Designing a minibinder for an ATP-binding protein

The target was an ATP-binding protein from Mycobacteriaceae.

Target sequence: MAVVTWDLDVTTGRHTLDQIHRALERFWSAHSRIPEMVRLQMEIACTEIGANIVAYASDGRPVRMRMELRCRPDRVHIDFIDDGMPADVDLTAVTMPGEWAEHGRGLAMARAVLDRLSYRRSAVANHWTLVSEGFTREVAPAF

Starting binder sequence: MKKEDEPLDKYAQRLIEALSYFIKNNKNMSDETKKELRELIEEYEEEPGISAQDLYERFAKILFA

Computed backbone of the complex, before any changes:
């Protein structure tokens, strides 16, 4: 067994944020039961994570970035995986001053709108996991 | 000199981009609501005297009004 099919699998560049947003649009269209607040929160969070991944490419070194989007019964999970340099980030620390001030505010907003934002580094890849706030299954109105 | 003369920082620009995509991708939103939300974004771009967090909170309030 080997291959996982990704919802997005690209080399980063000028169109990466547009590609992310198109993947989100397809996902919302396929899962109409996802509440609008969750969609808003994910648009915000994915923009920040995508921008952080692309920033490493601004040094002239594009990276391979993959996304997987999953609609669980009561929440949305989104994973980003990239083969770029390790992110120097501590999601448990709230630091505003310094060279990371702009990235810190973006990551803080992403963490604030999500139930969970996680970062892991393997030997070869960064892994970002975004978990939305919970939502209940839409109850059909009684007729 | 006033705060509204300063250019938007990159964090605010990314937030505006995300909010704009949310409006574009929302097929269930009425034209009236889309107009109100776009006007809020334009107001912020012209005079960013409120924080990006305040923009998000006002945006969400309109969405769920």
């Amino acid at each position: 067994m080997a291959v996982v099919t990704w919802d997005l699998d690209v080399t980063t560049g000028r169109h990466t944020l547009d590609q992310i947003h198109r993947a989100l649009e397809r996902f919302w269209s396929a899962h109409s039961r996802i509440p609008e607040m969750v969609r808003l929160q994910m648009e915000i969070a994915c923009t920040e994570i995508g921008a952080n991944i692309v920033a490493y490419a601004s040094d002239g070194r594009p990276v391979r970035m993959r996304m997987e989007l999953r609609c669980r019964p009561d929440r949305v999970h989104i994973d980003f995986i990239d083969d770029g340099m390790p992110a120097d980030v501590d999601l448990t620390a709230v630091t505003m001053p310094g060279e990371w001030a702009e990235h810190g505010r973006g990551l803080a907003m992403a963490r604030a709108v999500l139930d969970r934002l996680s970062y892991r580094r393997s030997a070869v890849a960064n892994h970002w996991t975004l978990v939305s706030e919970g939502f209940t299954r839409e109850v059909a109105p009684a007729f | 000199m006033k705060k509204e003369d300063e250019p938007l920082d990159k964090y605010a620009q990314r937030l505006i981009e995300a909010l704009s995509y949310f409006i574009k991708n929302n097929k269930n939103m009425s034209d009236e609501t889309k107009k109100e939300l776009r006007e809020l974004i334009e107001e912020y771009e012209e005079e960013p005297g409120i924080s990006a967090q305040d923009l998000y909170e006002r945006f969400a309030k309109i969405l769920f009004a």

Every structure and every effect on binding described here came from a computational prediction, and none was measured.

The first step was Tyr56→Phe, in the binder's third helix. Binding-wise, the variant was predicted to be impaired. Tyr56 had rested against a hydrophobic patch formed by the target's Leu40, Ile44, Met109 and Val113, whereas the variant could not be placed reliably. Phenylalanine lacks only the hydroxyl, and the contacts did not explain why that mattered. The starting sequence remained the working design.

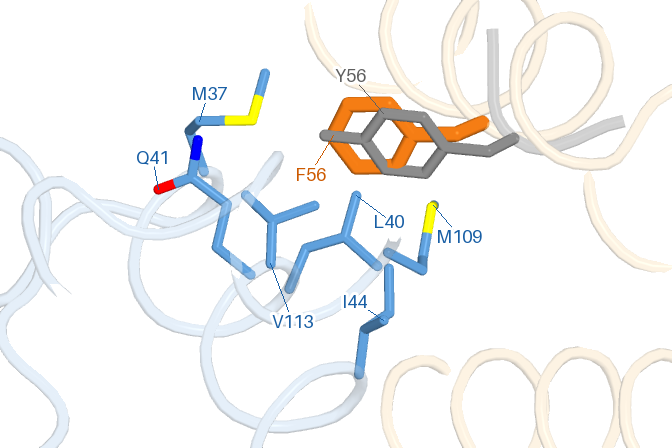
Tyr56→Phe near target Leu40, Ile44, Met109 and Val113, with the old side chain in gray, the new one in orange and target residues in blue. The close-ups each come from a single predicted structure, whose polar contacts are dashed; the discussion ignores those that don't recur across predictions.

Next came Tyr11→Lys in the first helix, which our model suggested greatly hindered recognition of the target. The ring had lain against target Arg105, Gly106 and Met109, and with lysine no convincing arrangement emerged. Trading a broad aromatic surface for a positive charge beside an arginine was probably to blame. Tyr11 stayed.

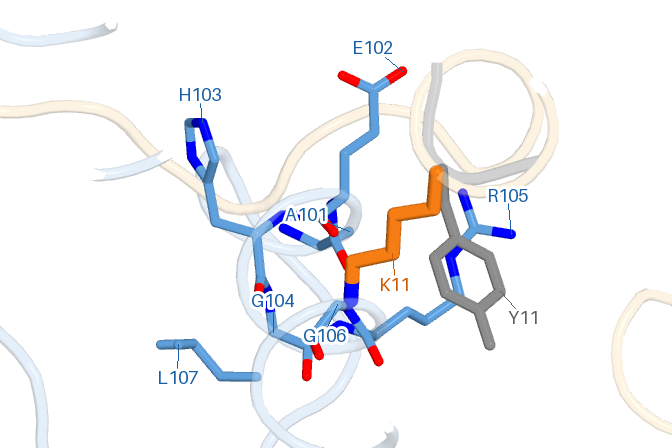
Tyr11→Lys, with the variant overlaid on the earlier pose near target Glu102, Arg105 and Gly106.

For Arg14→Asp, also in the first helix, the predicted consequence for complex formation was a loss. Arg14 had formed a salt bridge with target Glu48, which an aspartate would be expected to repel. The binder adopted a different pose, with Asp14 only grazing target Trp100 and Met109, and the mutation was dropped.

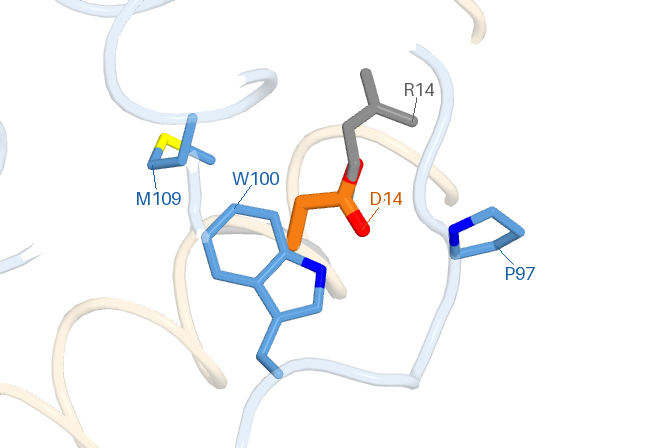
Arg14→Asp, with the old binder overlaid on the new pose near target Pro97, Trp100 and Met109.

With Ala52→Pro in the third helix, modelled binding improved. Alanine had made no consistent contact, while proline lightly brushed target Met109, and binder Tyr56 lost its packing against that residue. These shifts hardly explained the gain, though a rigid proline near the start of a helix may have steadied the backbone. Pro52 joined the working design.

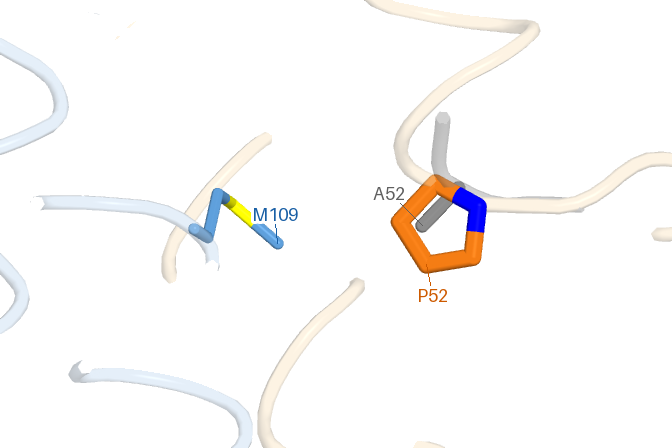
Ala52→Pro beside target Met109.

Our model suggested that Leu15→Lys, in the first helix, severely weakened recognition. Leucine had nestled against target Ile44 and Met109, and the lysine variant had no dependable placement. Burying a charge among those greasy side chains was probably too costly, and Leu15 was retained.

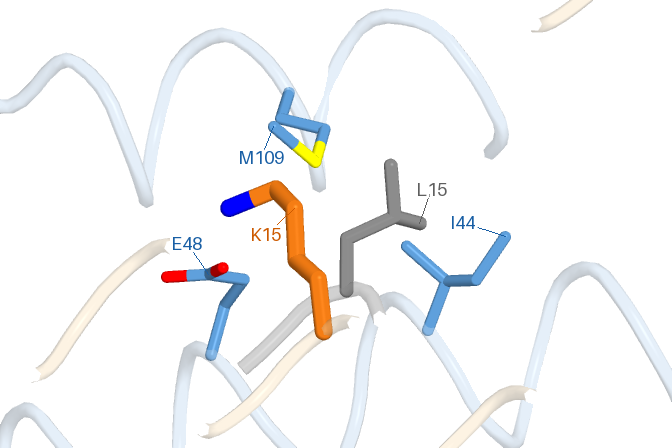
Leu15→Lys, with the variant overlaid on the earlier pose near target Ile44, Glu48 and Met109.

Asn26→Pro, in the loop after the first helix, made essentially no difference to predicted complex formation. The asparagine's hydrogen bond to target Glu36 disappeared and proline found no lasting partner, although binder Lys27 gained packing against target Arg39. The working design stayed as it was.

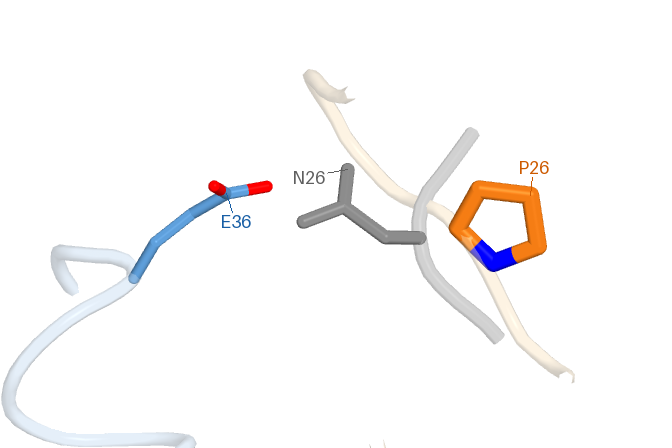
Asn26→Pro beside target Glu36.

At the same position, the Asn26→Ser variant was predicted to bind better. Serine only skimmed target Glu36, where asparagine had made a hydrogen bond, so the contacts did not account for the result. A small polar residue may simply have suited the loop. Ser26 was carried forward alongside Pro52.

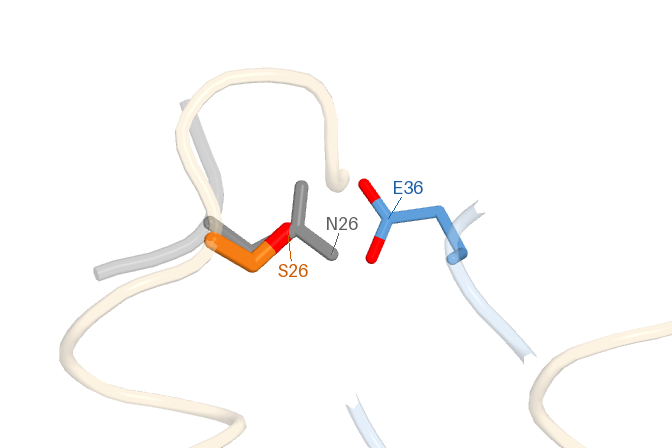
Asn26→Ser beside target Glu36.

According to the model, Glu17→Leu in the first helix had little effect on recognition. The glutamate had sat just within reach of target Leu17 and His21, and its replacement made similarly faint contact with target Leu17 and Thr47. Extra hydrophobicity seemed to offer little at this edge of the interface, and it was not adopted.

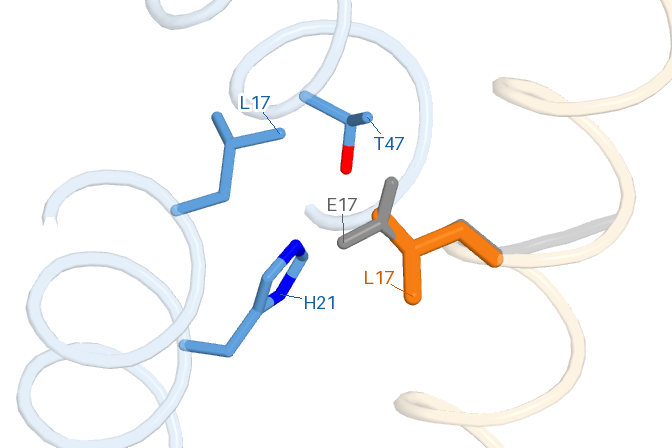
Binder Glu17→Leu near target Leu17, His21 and Thr47.

Back in the third helix, Tyr56→Lys brought a large predicted loss in complex formation. In the working design, the ring lay against target Leu40, Ile44 and Met109. Lysine instead touched target Val113 and formed a salt bridge with target Glu133. That charge pair apparently could not replace the aromatic packing, so Tyr56 remained.

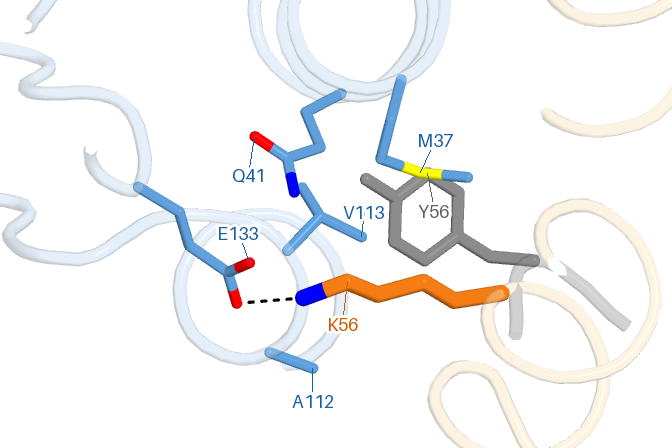
Tyr56→Lys, with the old binder overlaid on the new pose near target Val113 and Glu133.

Binding-wise, the Glu17→Lys variant was computed to be about the same. Lysine kept a marginal contact with target Leu17 but none with target His21. Tolerance of a full charge reversal suggested that this side chain mostly faced solvent. The mutation was set aside.

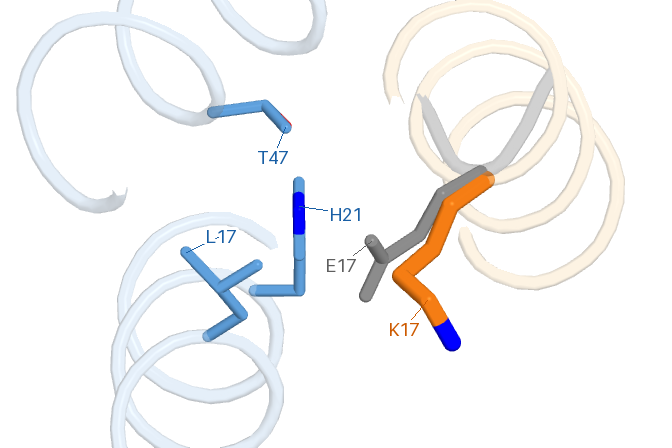
Binder Glu17→Lys near target Leu17, His21 and Thr47.

Our model suggested that Glu17→Asp left recognition largely unaffected. The shorter acid no longer reached the target consistently. Elsewhere, binder Arg14 gained packing against target Ala51, while binder Tyr21 lost its hydrogen bond to target Asp18. The working design kept Glu17.

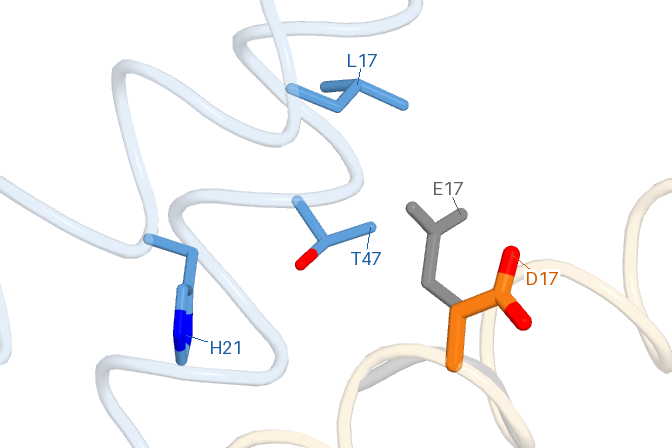
Binder Glu17→Asp near target Leu17, His21 and Thr47.

For Leu19→Trp in the first helix, the computed consequence was a steep loss in complex formation. Leucine had made only light contact with target Leu40 and Ile44, yet the tryptophan variant could not be positioned with any confidence. The bulky ring may have crowded the interface or the binder's own core. Leu19 stayed.

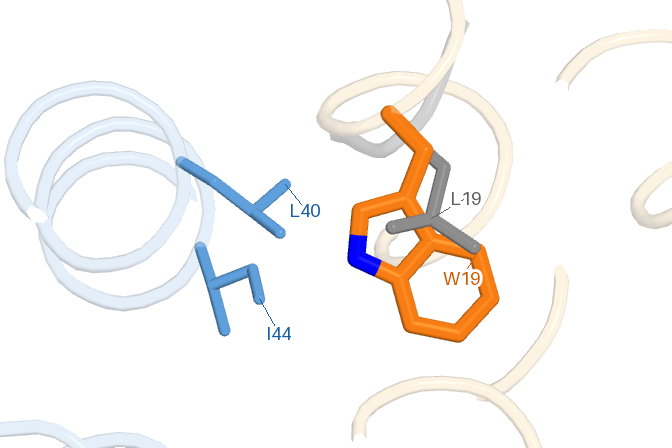
Leu19→Trp near target Leu40 and Ile44.

Further along that helix, Phe22→Asn left predicted binding badly impaired. The phenyl ring had been cradled by target Glu36, Arg39, Leu40 and Glu43, probably using the carbon stems of the charged residues as well as the leucine. The small, polar asparagine instead hydrogen-bonded to target Gln41 in a different pose, and the mutation was discarded.

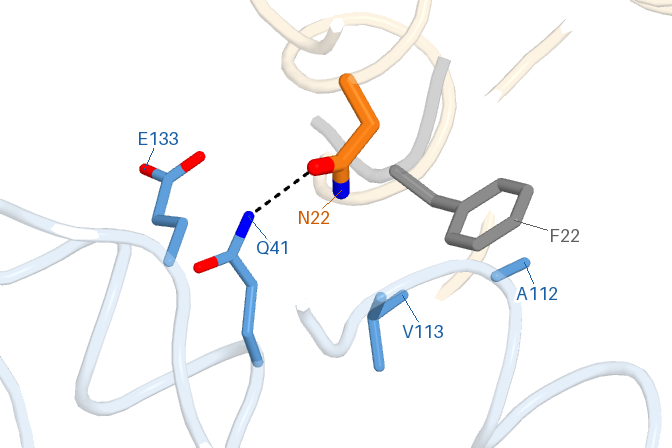
Phe22→Asn, with the old binder overlaid on the new pose near target Gln41, Ala112, Val113 and Glu133.

The next step repeated Tyr56→Phe with Pro52 and Ser26 in place, and the model suggested that it strongly hindered recognition. The ring still met target Leu40 and Ile44 but exchanged Met109 for Val113. Binder Arg14 picked up target Ala51, and binder Tyr21 lost its hydrogen bond to target Asp18. Both of those shifts had been tolerated with Glu17→Asp, so the size of the drop went unexplained. Tyrosine was kept.

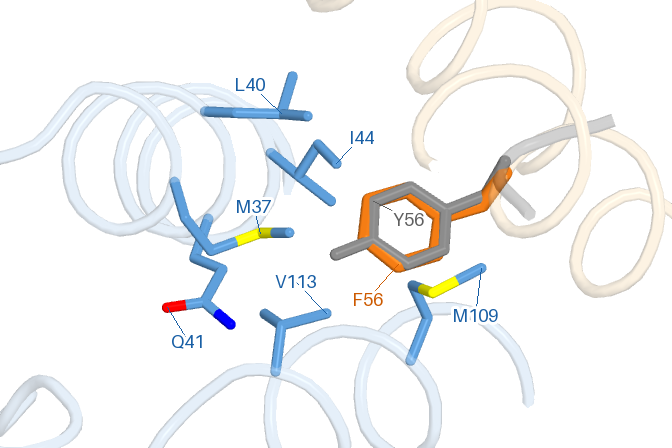
Tyr56→Phe near target Leu40, Ile44, Met109 and Val113.

Phe64→Leu, near the end of the third helix, produced a predicted gain in complex formation. Phenylalanine had touched target Glu36 and Met37, and leucine kept only Met37. However, binder Ala60 now also met Met37, and binder Leu63 settled against target Glu36 and Leu40. The smaller side chain plausibly let the helix sit closer. Leu64 entered the working design.

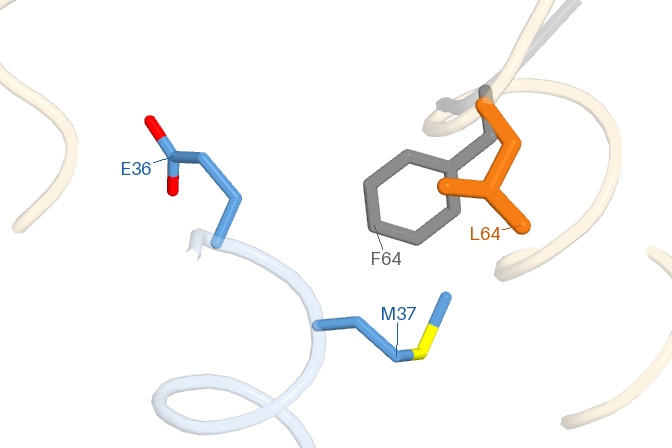
Phe64→Leu beside target Glu36 and Met37.

On this new background, the Tyr56→Phe variant was predicted to bind less well. Tyrosine had contacted target Leu40, Ile44 and Val113. Phenylalanine gave up Val113, and binder Leu63 lost its hold on target Leu40. The hydroxyl may have helped position the ring, although it showed no hydrogen bond to the target. The mutation was not kept.

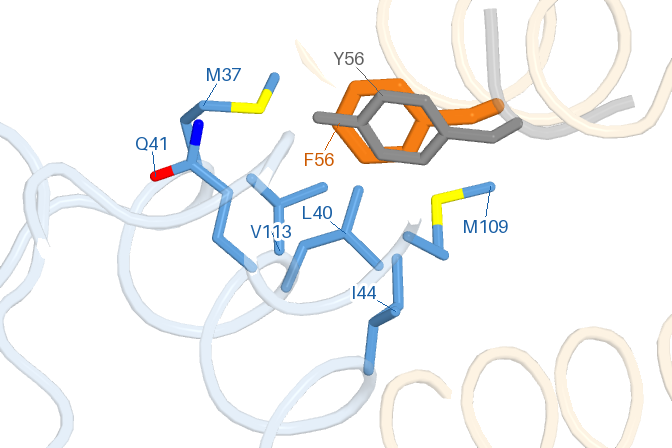
Tyr56→Phe near target Met37, Leu40, Ile44 and Val113.

The best design overall combined Ala52→Pro, Asn26→Ser and Phe64→Leu. It was predicted to bind far better than the starting design, and its interface was modelled with confidence.

Final binder sequence: MKKEDEPLDKYAQRLIEALSYFIKNSKNMSDETKKELRELIEEYEEEPGISPQDLYERFAKILLA

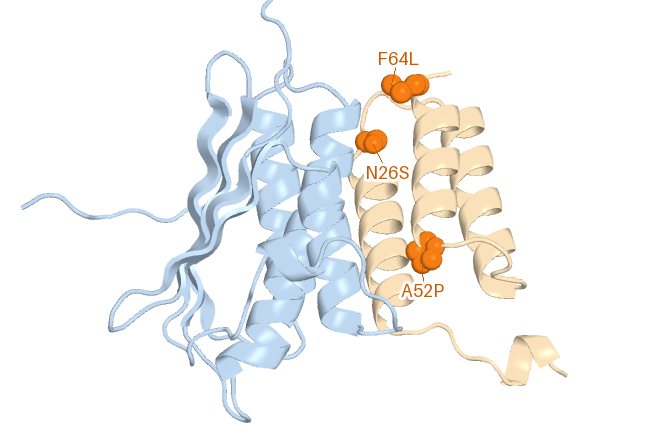
The whole final complex, with the target in pale blue, the binder in pale orange, and binder Ser26, Pro52 and Leu64 as orange spheres.

Taken together, the predictions favored a binder that covered the target's hydrophobic Met37, Leu40, Ile44, Met109 and Val113 with well-fitted side chains. On the binder's first helix, that meant aromatic rings at Tyr11 and Phe22, medium-sized aliphatic residues at Leu15 and Leu19, and a positive Arg14 facing target Glu48. On the third helix, they favored tyrosine specifically at position 56 and leucine over phenylalanine at 64, with Ala60 and Leu63 sharing the packing. Binder Pro52 and Ser26 helped despite scant contact, perhaps through backbone shape, while position 17 tolerated every residue tried.

The changes to avoid in the binder, by these predictions, were lysine at the packing positions 11, 15 and 56, an acid at 14, a bulky ring at 19, a small polar residue at 22, and removal of the Tyr56 hydroxyl.